Mutating a nanobody against a GxxExxY protein

The target is a GxxExxY protein from Candidatus Magasanikbacteria: MVNNNYTLRRNDLLYPELSYKINGVLFGVHNAIGGNNLERYVQKAVAIGLKKVRLKFEEQYYVPIKYNDKIVGKYFLDFLIEDKVVLELKRGRFIPKNIYSQVGQYLDSLGFKLAIIGCFAQDCVVIKRIVNHNLFS

The starting nanobody, numbered sequentially along its chain, is: EVQLQESGGGLVQAGGSLRLSCAASGSLTDFDIVGWYRQAPGKQREVVAVIFGGDITLYVDSVKGRFTISRDNAKNTVYLQMNSLKPEDTAVYYCNVAALLSFRPAEWGKGTLVTVSS

This is the structural model for those sequences.
């Protein structure tokens, strides 16, 4: 029987220690406050959790949206962690497909390899990973 | 493992004030989050106000400017001062505490009923 670990080794292991700590914070926050809370409440709880595991982060990281070299909009990442990993928080179980494309685009423009989306549903947290395909193709 | 007891609920006319108290059987400084939730009949429990760590507060928009959360660590008590009360504030109010990196669920009080009449 073939060991499927071959297929996960290079792309699925981006920042494994950092990802483990981030995932632990997301699970710990959900254990403490549950799902279906205000998005700002979840954001503040996650910020406290990140501090407790001694991760450096910025909240509400500014991303300009540009067209023809002009700023036509702006976006704020919920967290940039260790200058490496974007963390976005959502309520509910599902992420619209356009959000995957949007996040992928600004990962590429900013030069980051990985985004994690933590979806706080009532019964669980769902963790999704978005990998910057331009760094691996 | 901590016991929480709310008090201070009751019937009040719109525009009035109430102060809720929540006495804890242990030290409030052991928790990362101390707060108040409420549940109106037929609705889900919602956050009202919380204190993170020592000083950071968050309020739901519908109570901002009217309600104030505070705590007295020497008395192991958290308070909710509710001013300018409205009929839509009618609910059972629960206090709760949580430690973020524990594997224990949040601890909840039994609730105190607040009824705001028009």
């Amino acid at each position: 029987m073939v060991n499927n670990n071959y297929t996960l080794r290079r792309n699925d292991l981006l920042y494994p220690e950092l990802s483990y700590k981030i995932n632990g914070v997301l699970f710990g926050v959900h254990n403490a406050i549950g799902g279906n809370n205000l998005e700002r409440y979840v954001q503040k709880a996650v910020a406290i959790g990140l501090k407790k595991v001694r991760l450096k982060f910025e909240e509400q990281y500014y991303v300009p949206i540009k067209y023809n070299d002009k700023i036509v909009g702006k976006y704020f990442l919920d967290f940039l962690i260790e200058d490496k990993v974007v963390l976005e928080l959502k309520r509910g179980r599902f992420i619209p497909k356009n959000i995957y494309s949007q996040v992928g685009q600004y990962l590429d423009s900013l030069g980051f390899k990985l985004a994690i989306i933590g979806c706080f549903a009532q019964d669980c947290v769902v963790i999704k990973r978005i990998v910057n395909h331009n760094l691996f193709s | 493992e901590v016991q929480l007891q709310e008090s201070g609920g009751g019937l009040v006319q719109a525009g009035g004030s109430l102060r809720l108290s929540c006495a804890a059987s242990g030290s409030l400084t052991d928790f990362d989050i101390v707060g108040w939730y409420r549940q109106a009949p037929g609705k889900q429990r919602e956050v009202v106000a919380v204190i993170f760590g020592g000083d950071i507060t968050l309020y739901v928009d519908s109570v901002k400017g009217r309600f104030t959360i505070s705590r007295d660590n020497a008395k192991n008590t958290v308070y909710l001062q509710m001013n300018s009360l409205k009929p839509e504030d009618t609910a059972v109010y629960y206090c709760n505490v949580a430690a973020l990196l524990s594997f224990r669920p949040a601890e909840w009080g039994k609730g105190t009923l607040v009824t705001v009449s028009s």

Every structure and outcome here is predicted, and none is measured.

Problem: Trial 1 changes the binder's I to T at position 56 (CDR2) and A to G at position 106 (CDR3). I56 has no steady contact, while A106 grazes target N31 and A32. True or false: predicted binding changes very little.

Solution: False; predicted binding improves. T56 stays uninvolved, but G106 forms a backbone-to-backbone hydrogen bond with target A32. Losing the methyl may let the backbones approach, though neither mutation is tested alone. Both enter the template, the best design so far.

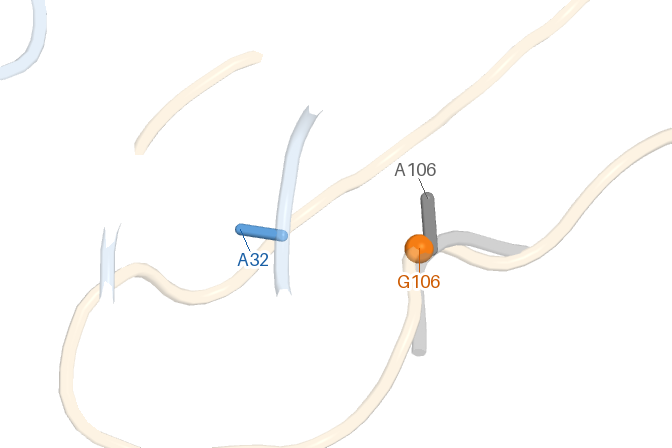
A to G at position 106 beside target A32, with the old side chain gray, the new orange and target residues blue. Each close-up shows one of several predicted models, with close polar atoms joined by dashes; the description keeps to bonds found in a majority of the models.

Problem: Trial 2 changes F to G at position 103, where the CDR3 ring rests on target G24, F27 and G28. Would you expect a stronger or weaker binder?

Solution: Stronger, by prediction, and the template takes the glycine. Its backbone hydrogen-bonds to target N31, and binder L101 gains packing against target V25, G28 and G49. Removing the ring probably lets the loop settle against the helices.

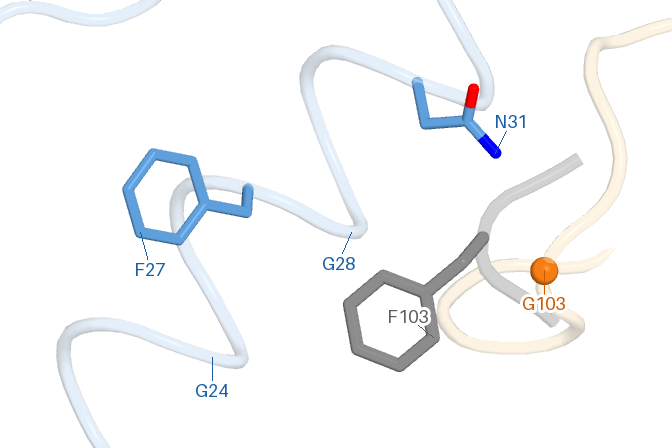
F to G at position 103, with target G24, F27, G28 and N31.

Problem: Trial 3 changes L to P at position 101, which contacts target V25, G28, G49 and K52. Which better describes the modelled variant, stronger than the template or weaker?

Solution: Weaker in the model, so leucine stays. P101 touches only target K52 and V53. Proline likely lacks the reach to cover the patch formed by the valine and glycines.

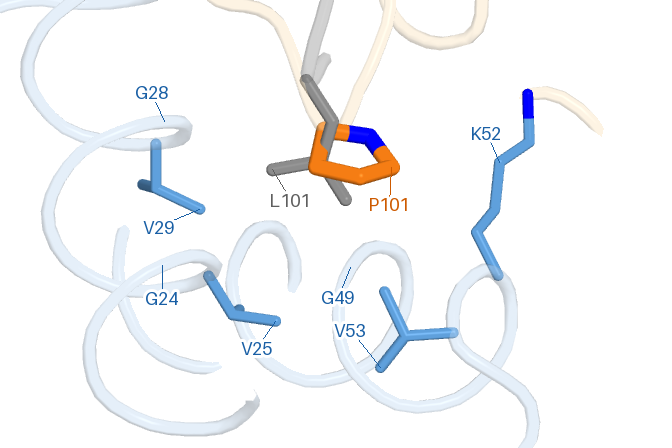
L to P at position 101, with target V25, G28, G49, K52 and V53.

Problem: Trial 4 changes F to Q at position 52 (CDR2) and A to F at position 98 (CDR3). F52 lies against target Y41, K44 and I48, and A98 against target A32. Does the variant retain less predicted affinity than the template?

Solution: Yes, far less is predicted, and the template stands. No reliable binding arrangement emerges. Glutamine may be too polar for its site, or phenylalanine too bulky for alanine's place.

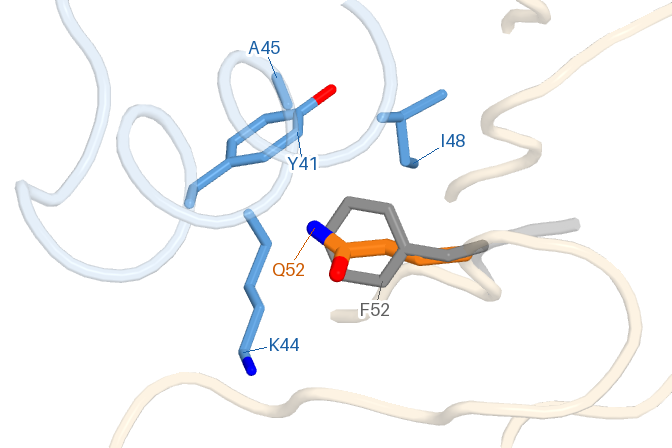
F to Q at position 52, overlaid on the earlier pose, with target Y41, K44, A45 and I48.

Problem: Trial 5 changes only F to L at position 52, again facing target Y41, K44 and I48. Should I worry about wrecking binding?

Solution: No, predicted binding is about the same, and the template keeps F52. Leucine touches the same residues, suggesting that hydrophobic bulk matters here more than aromaticity.

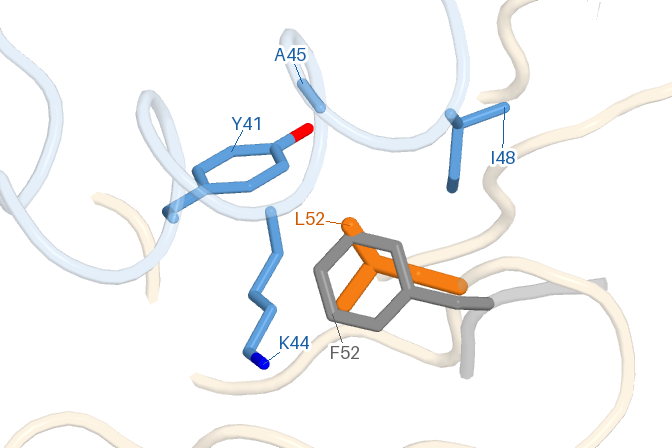
F to L at position 52, with target Y41, K44, A45 and I48.

Problem: Trial 6 pairs L to P at position 101 with G to L at position 103. L101 contacts target V25, G28, G49 and K52, and G103 hydrogen-bonds to target N31. True or false: predicted binding barely differs from the template's.

Solution: False; predicted binding deteriorates sharply, with no trustworthy pose, and both are dropped. Proline alone costs less, so bulk at 103 probably adds to the damage.

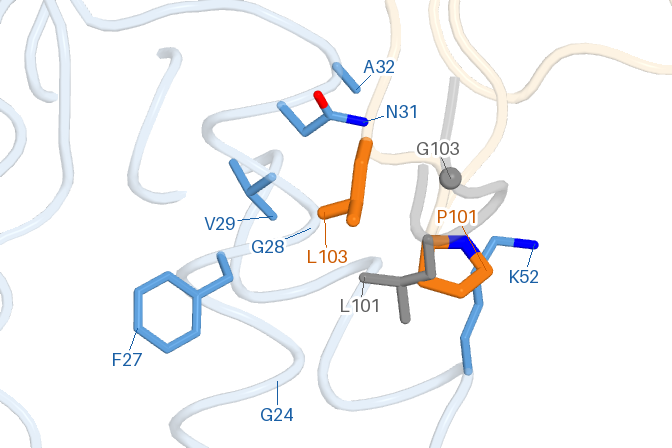
L to P at position 101 and G to L at position 103, overlaid on the earlier pose, with target G28, N31 and K52.

Problem: Trial 7 changes I to V at position 33, a CDR1 residue touching target Y41. Would you call the modelled result stronger or weaker?

Solution: Neither; the prediction is comparable, and isoleucine stays. Valine still reaches target Y41, although binder Y37 loses its hydrogen bond to that residue. The extra carbon seems dispensable.

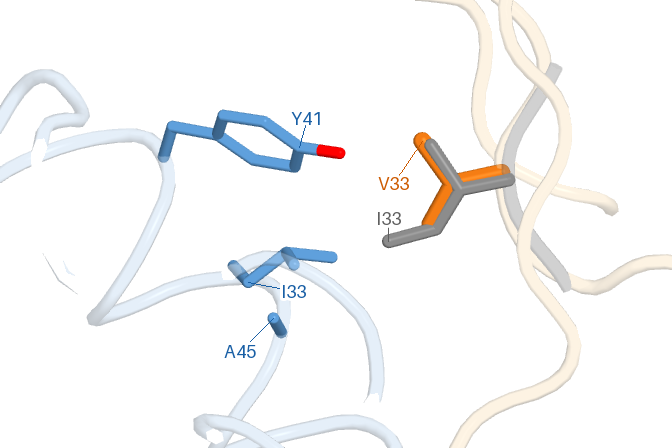
I to V at binder position 33, with target I33, Y41 and A45.

Problem: Trial 8 changes D to W at position 32 (CDR1) and L to Q at position 101. D32 touches target I48 and forms a salt bridge with K52; L101 meets target V25, G28, G49 and K52. Is the variant predicted to be stronger or weaker than the template?

Solution: Much weaker by prediction, and it is discarded. The binder shifts, W32 takes over leucine's patch, and Q101 only brushes the target. Binder I33 and Y37 lose their contacts with target Y41. The tryptophan's broad packing apparently cannot repay these losses and the missing salt bridge.

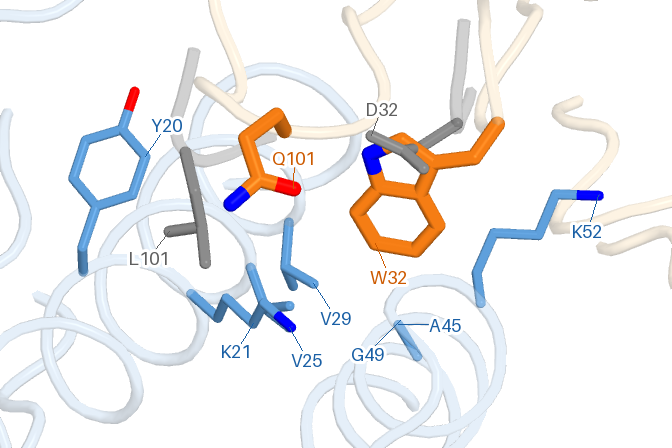
D to W at position 32 and L to Q at position 101, with the old binder overlaid on the new pose and target V25, V29, G49 and K52.

Problem: Trial 9 changes V to Y at position 50 (CDR2) and G to L at position 106. V50 touches target Y41, and G106 bonds to the backbone of target A32. Does the variant retain less predicted affinity?

Solution: Yes, far less is expected, so neither is kept. The model finds no dependable pose. Either larger side chain could crowd a close approach.

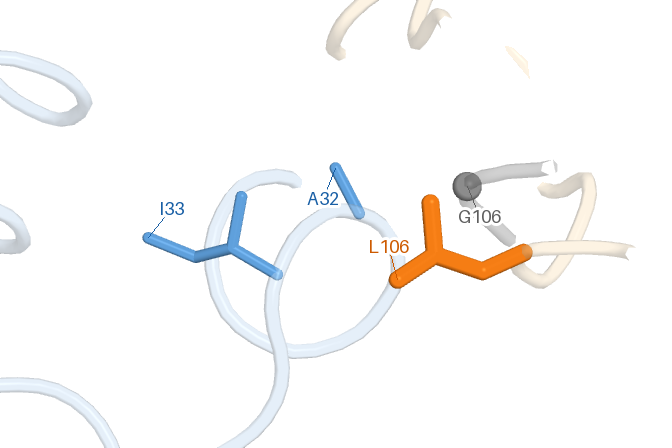
G to L at position 106, with target A32 and I33.

Problem: Trial 10 changes V to L at position 50 and G to F at position 106, the residues meeting target Y41 and A32 respectively. Might this wreck binding?

Solution: Yes, binding is predicted to worsen greatly, and the template stands. L50 touches target I33 instead of Y41, while F106 loses the backbone bond and finds no steady partner. Crowding is again plausible, at either position.

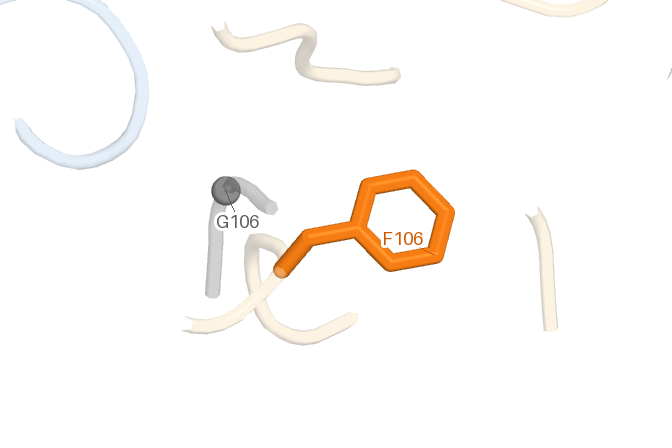
G to F at position 106, with the old binder overlaid on the new pose and no target residue near enough to draw.

Problem: Trial 11 changes L to H at position 58, where CDR2 rests on target R40 and Y41. True or false: predicted binding changes very little.

Solution: False; predicted binding falls steeply, so leucine stays. H58 touches only R40. Binder Y59 loses its backbone hydrogen bond to target R40, and binder V60 loses target L38. The polar ring probably fits poorly against Y41, loosening its neighbors too.

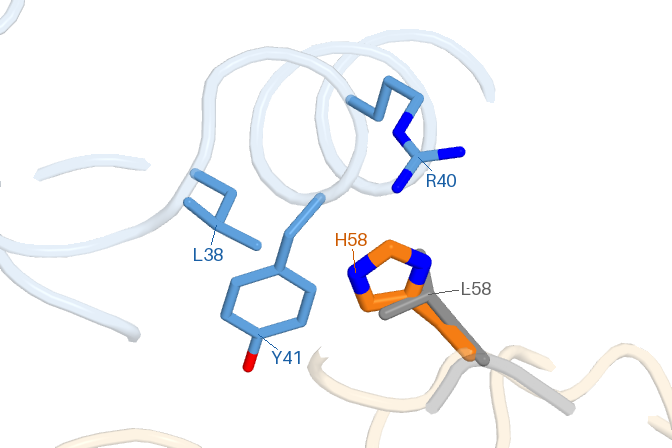
L to H at position 58, with target L38, R40 and Y41.

Problem: Trial 12 changes D to W at position 32 and L to A at position 101. D32 meets target I48 and K52, and L101 meets target V25, G28, G49 and K52. Would you expect stronger or weaker binding?

Solution: Far weaker in the prediction, and the template is unchanged. W32 again occupies leucine's patch in a shifted pose, and A101 merely skims target Y20 and G24. The same shift with glutamine or alanine at 101 points toward tryptophan, though both variants also lack the leucine.

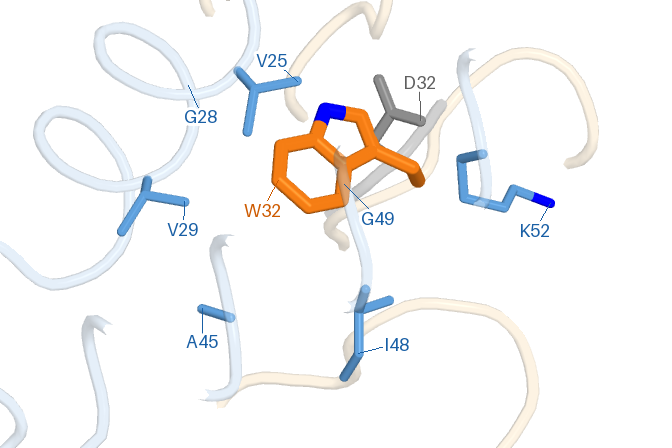
D to W at position 32, with the old binder overlaid on the new pose and target V25, G28, V29, G49 and K52.

Problem: Trial 13 changes D to S at position 32 and S to D at position 102 (CDR3). D32 touches target I48 and pairs with K52, while S102 has no steady contact. Which describes the modelled variant, stronger or weaker?

Solution: Much weaker as modelled, so both are dropped. S32 offers target K52 only a hydrogen bond, and D102 finds no partner. Losing the salt bridge is a likely cause, though it is not isolated.

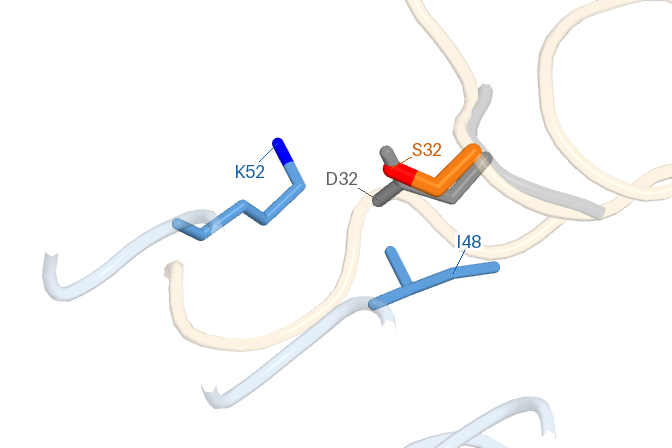
D to S at position 32, with target I48 and K52.

Problem: Trial 14 changes G to E at position 53 (CDR2) and L to I at position 100 (CDR3). G53 has no steady contact, and L100 touches target A45 and I48. Does the variant retain less predicted affinity?

Solution: No, it is predicted to hold more, and both join the template. E53 makes no steady contact. I100 keeps target I48 and gains a backbone hydrogen bond to K52, while binder L101 loses target K52 and binder G103 loses its bond to N31. Isoleucine's branching may reposition the loop, but the contacts do not clearly explain the gain.

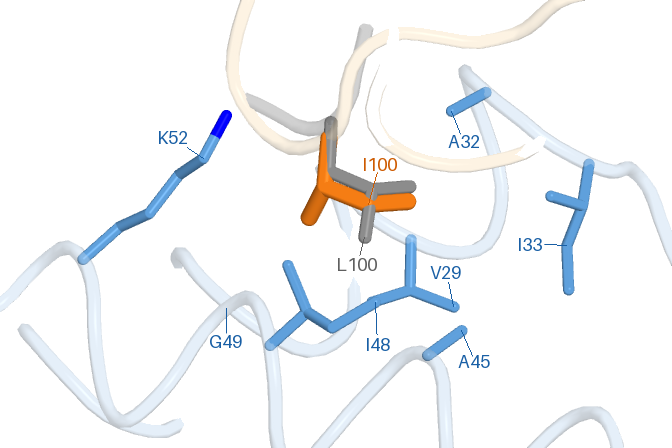
L to I at position 100, with target A45, I48 and K52.

Problem: Trial 15 changes D to F at position 32 and G to A at position 106. D32 meets target I48 and K52, and G106 bonds to target A32. Should I worry about binding?

Solution: Yes, binding is predicted to worsen greatly, and neither is kept. The pose shifts, F32 lies against target V29, I48 and G49, and both the salt bridge and the backbone bond disappear. Binder I33, Y37 and V47 lose target Y41. The shift resembles that with tryptophan, suggesting that rings at 32 displace the binder.

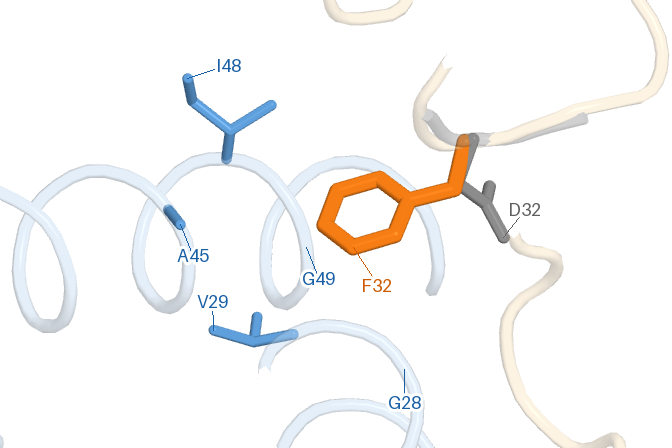
D to F at position 32, with the old binder overlaid on the new pose and target V29, I48 and G49.

The best design comes from trial 14, carries E53, T56, I100, G103 and G106, and is predicted to bind far better than the start: EVQLQESGGGLVQAGGSLRLSCAASGSLTDFDIVGWYRQAPGKQREVVAVIFEGDTTLYVDSVKGRFTISRDNAKNTVYLQMNSLKPEDTAVYYCNVAAILSGRPGEWGKGTLVTVSS

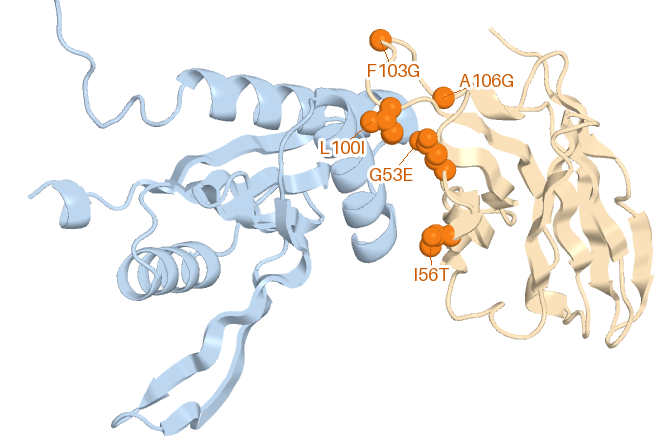
The final complex, with the target pale blue, the binder pale orange and side chains that differ from the start as orange spheres.

The predictions favor hydrophobic packing around target Y41, supplied by binder I33, V47, V50, F52 and L58. Valine serves equally at 33 and leucine at 52, but histidine at 58 does poorly. They also favor binder D32 opposite target K52, I100 against target I48, and L101 across target V25, G28 and G49. Glycines at binder positions 103 and 106 appear to let CDR3 lie close enough for backbone hydrogen bonds to target N31 and A32.

The predictions disfavor proline at 101 and bulk at 103. On evidence from paired mutations only, they also argue against replacing D32, enlarging V50 or G106, and combining a polar residue at 52 with a large one at 98.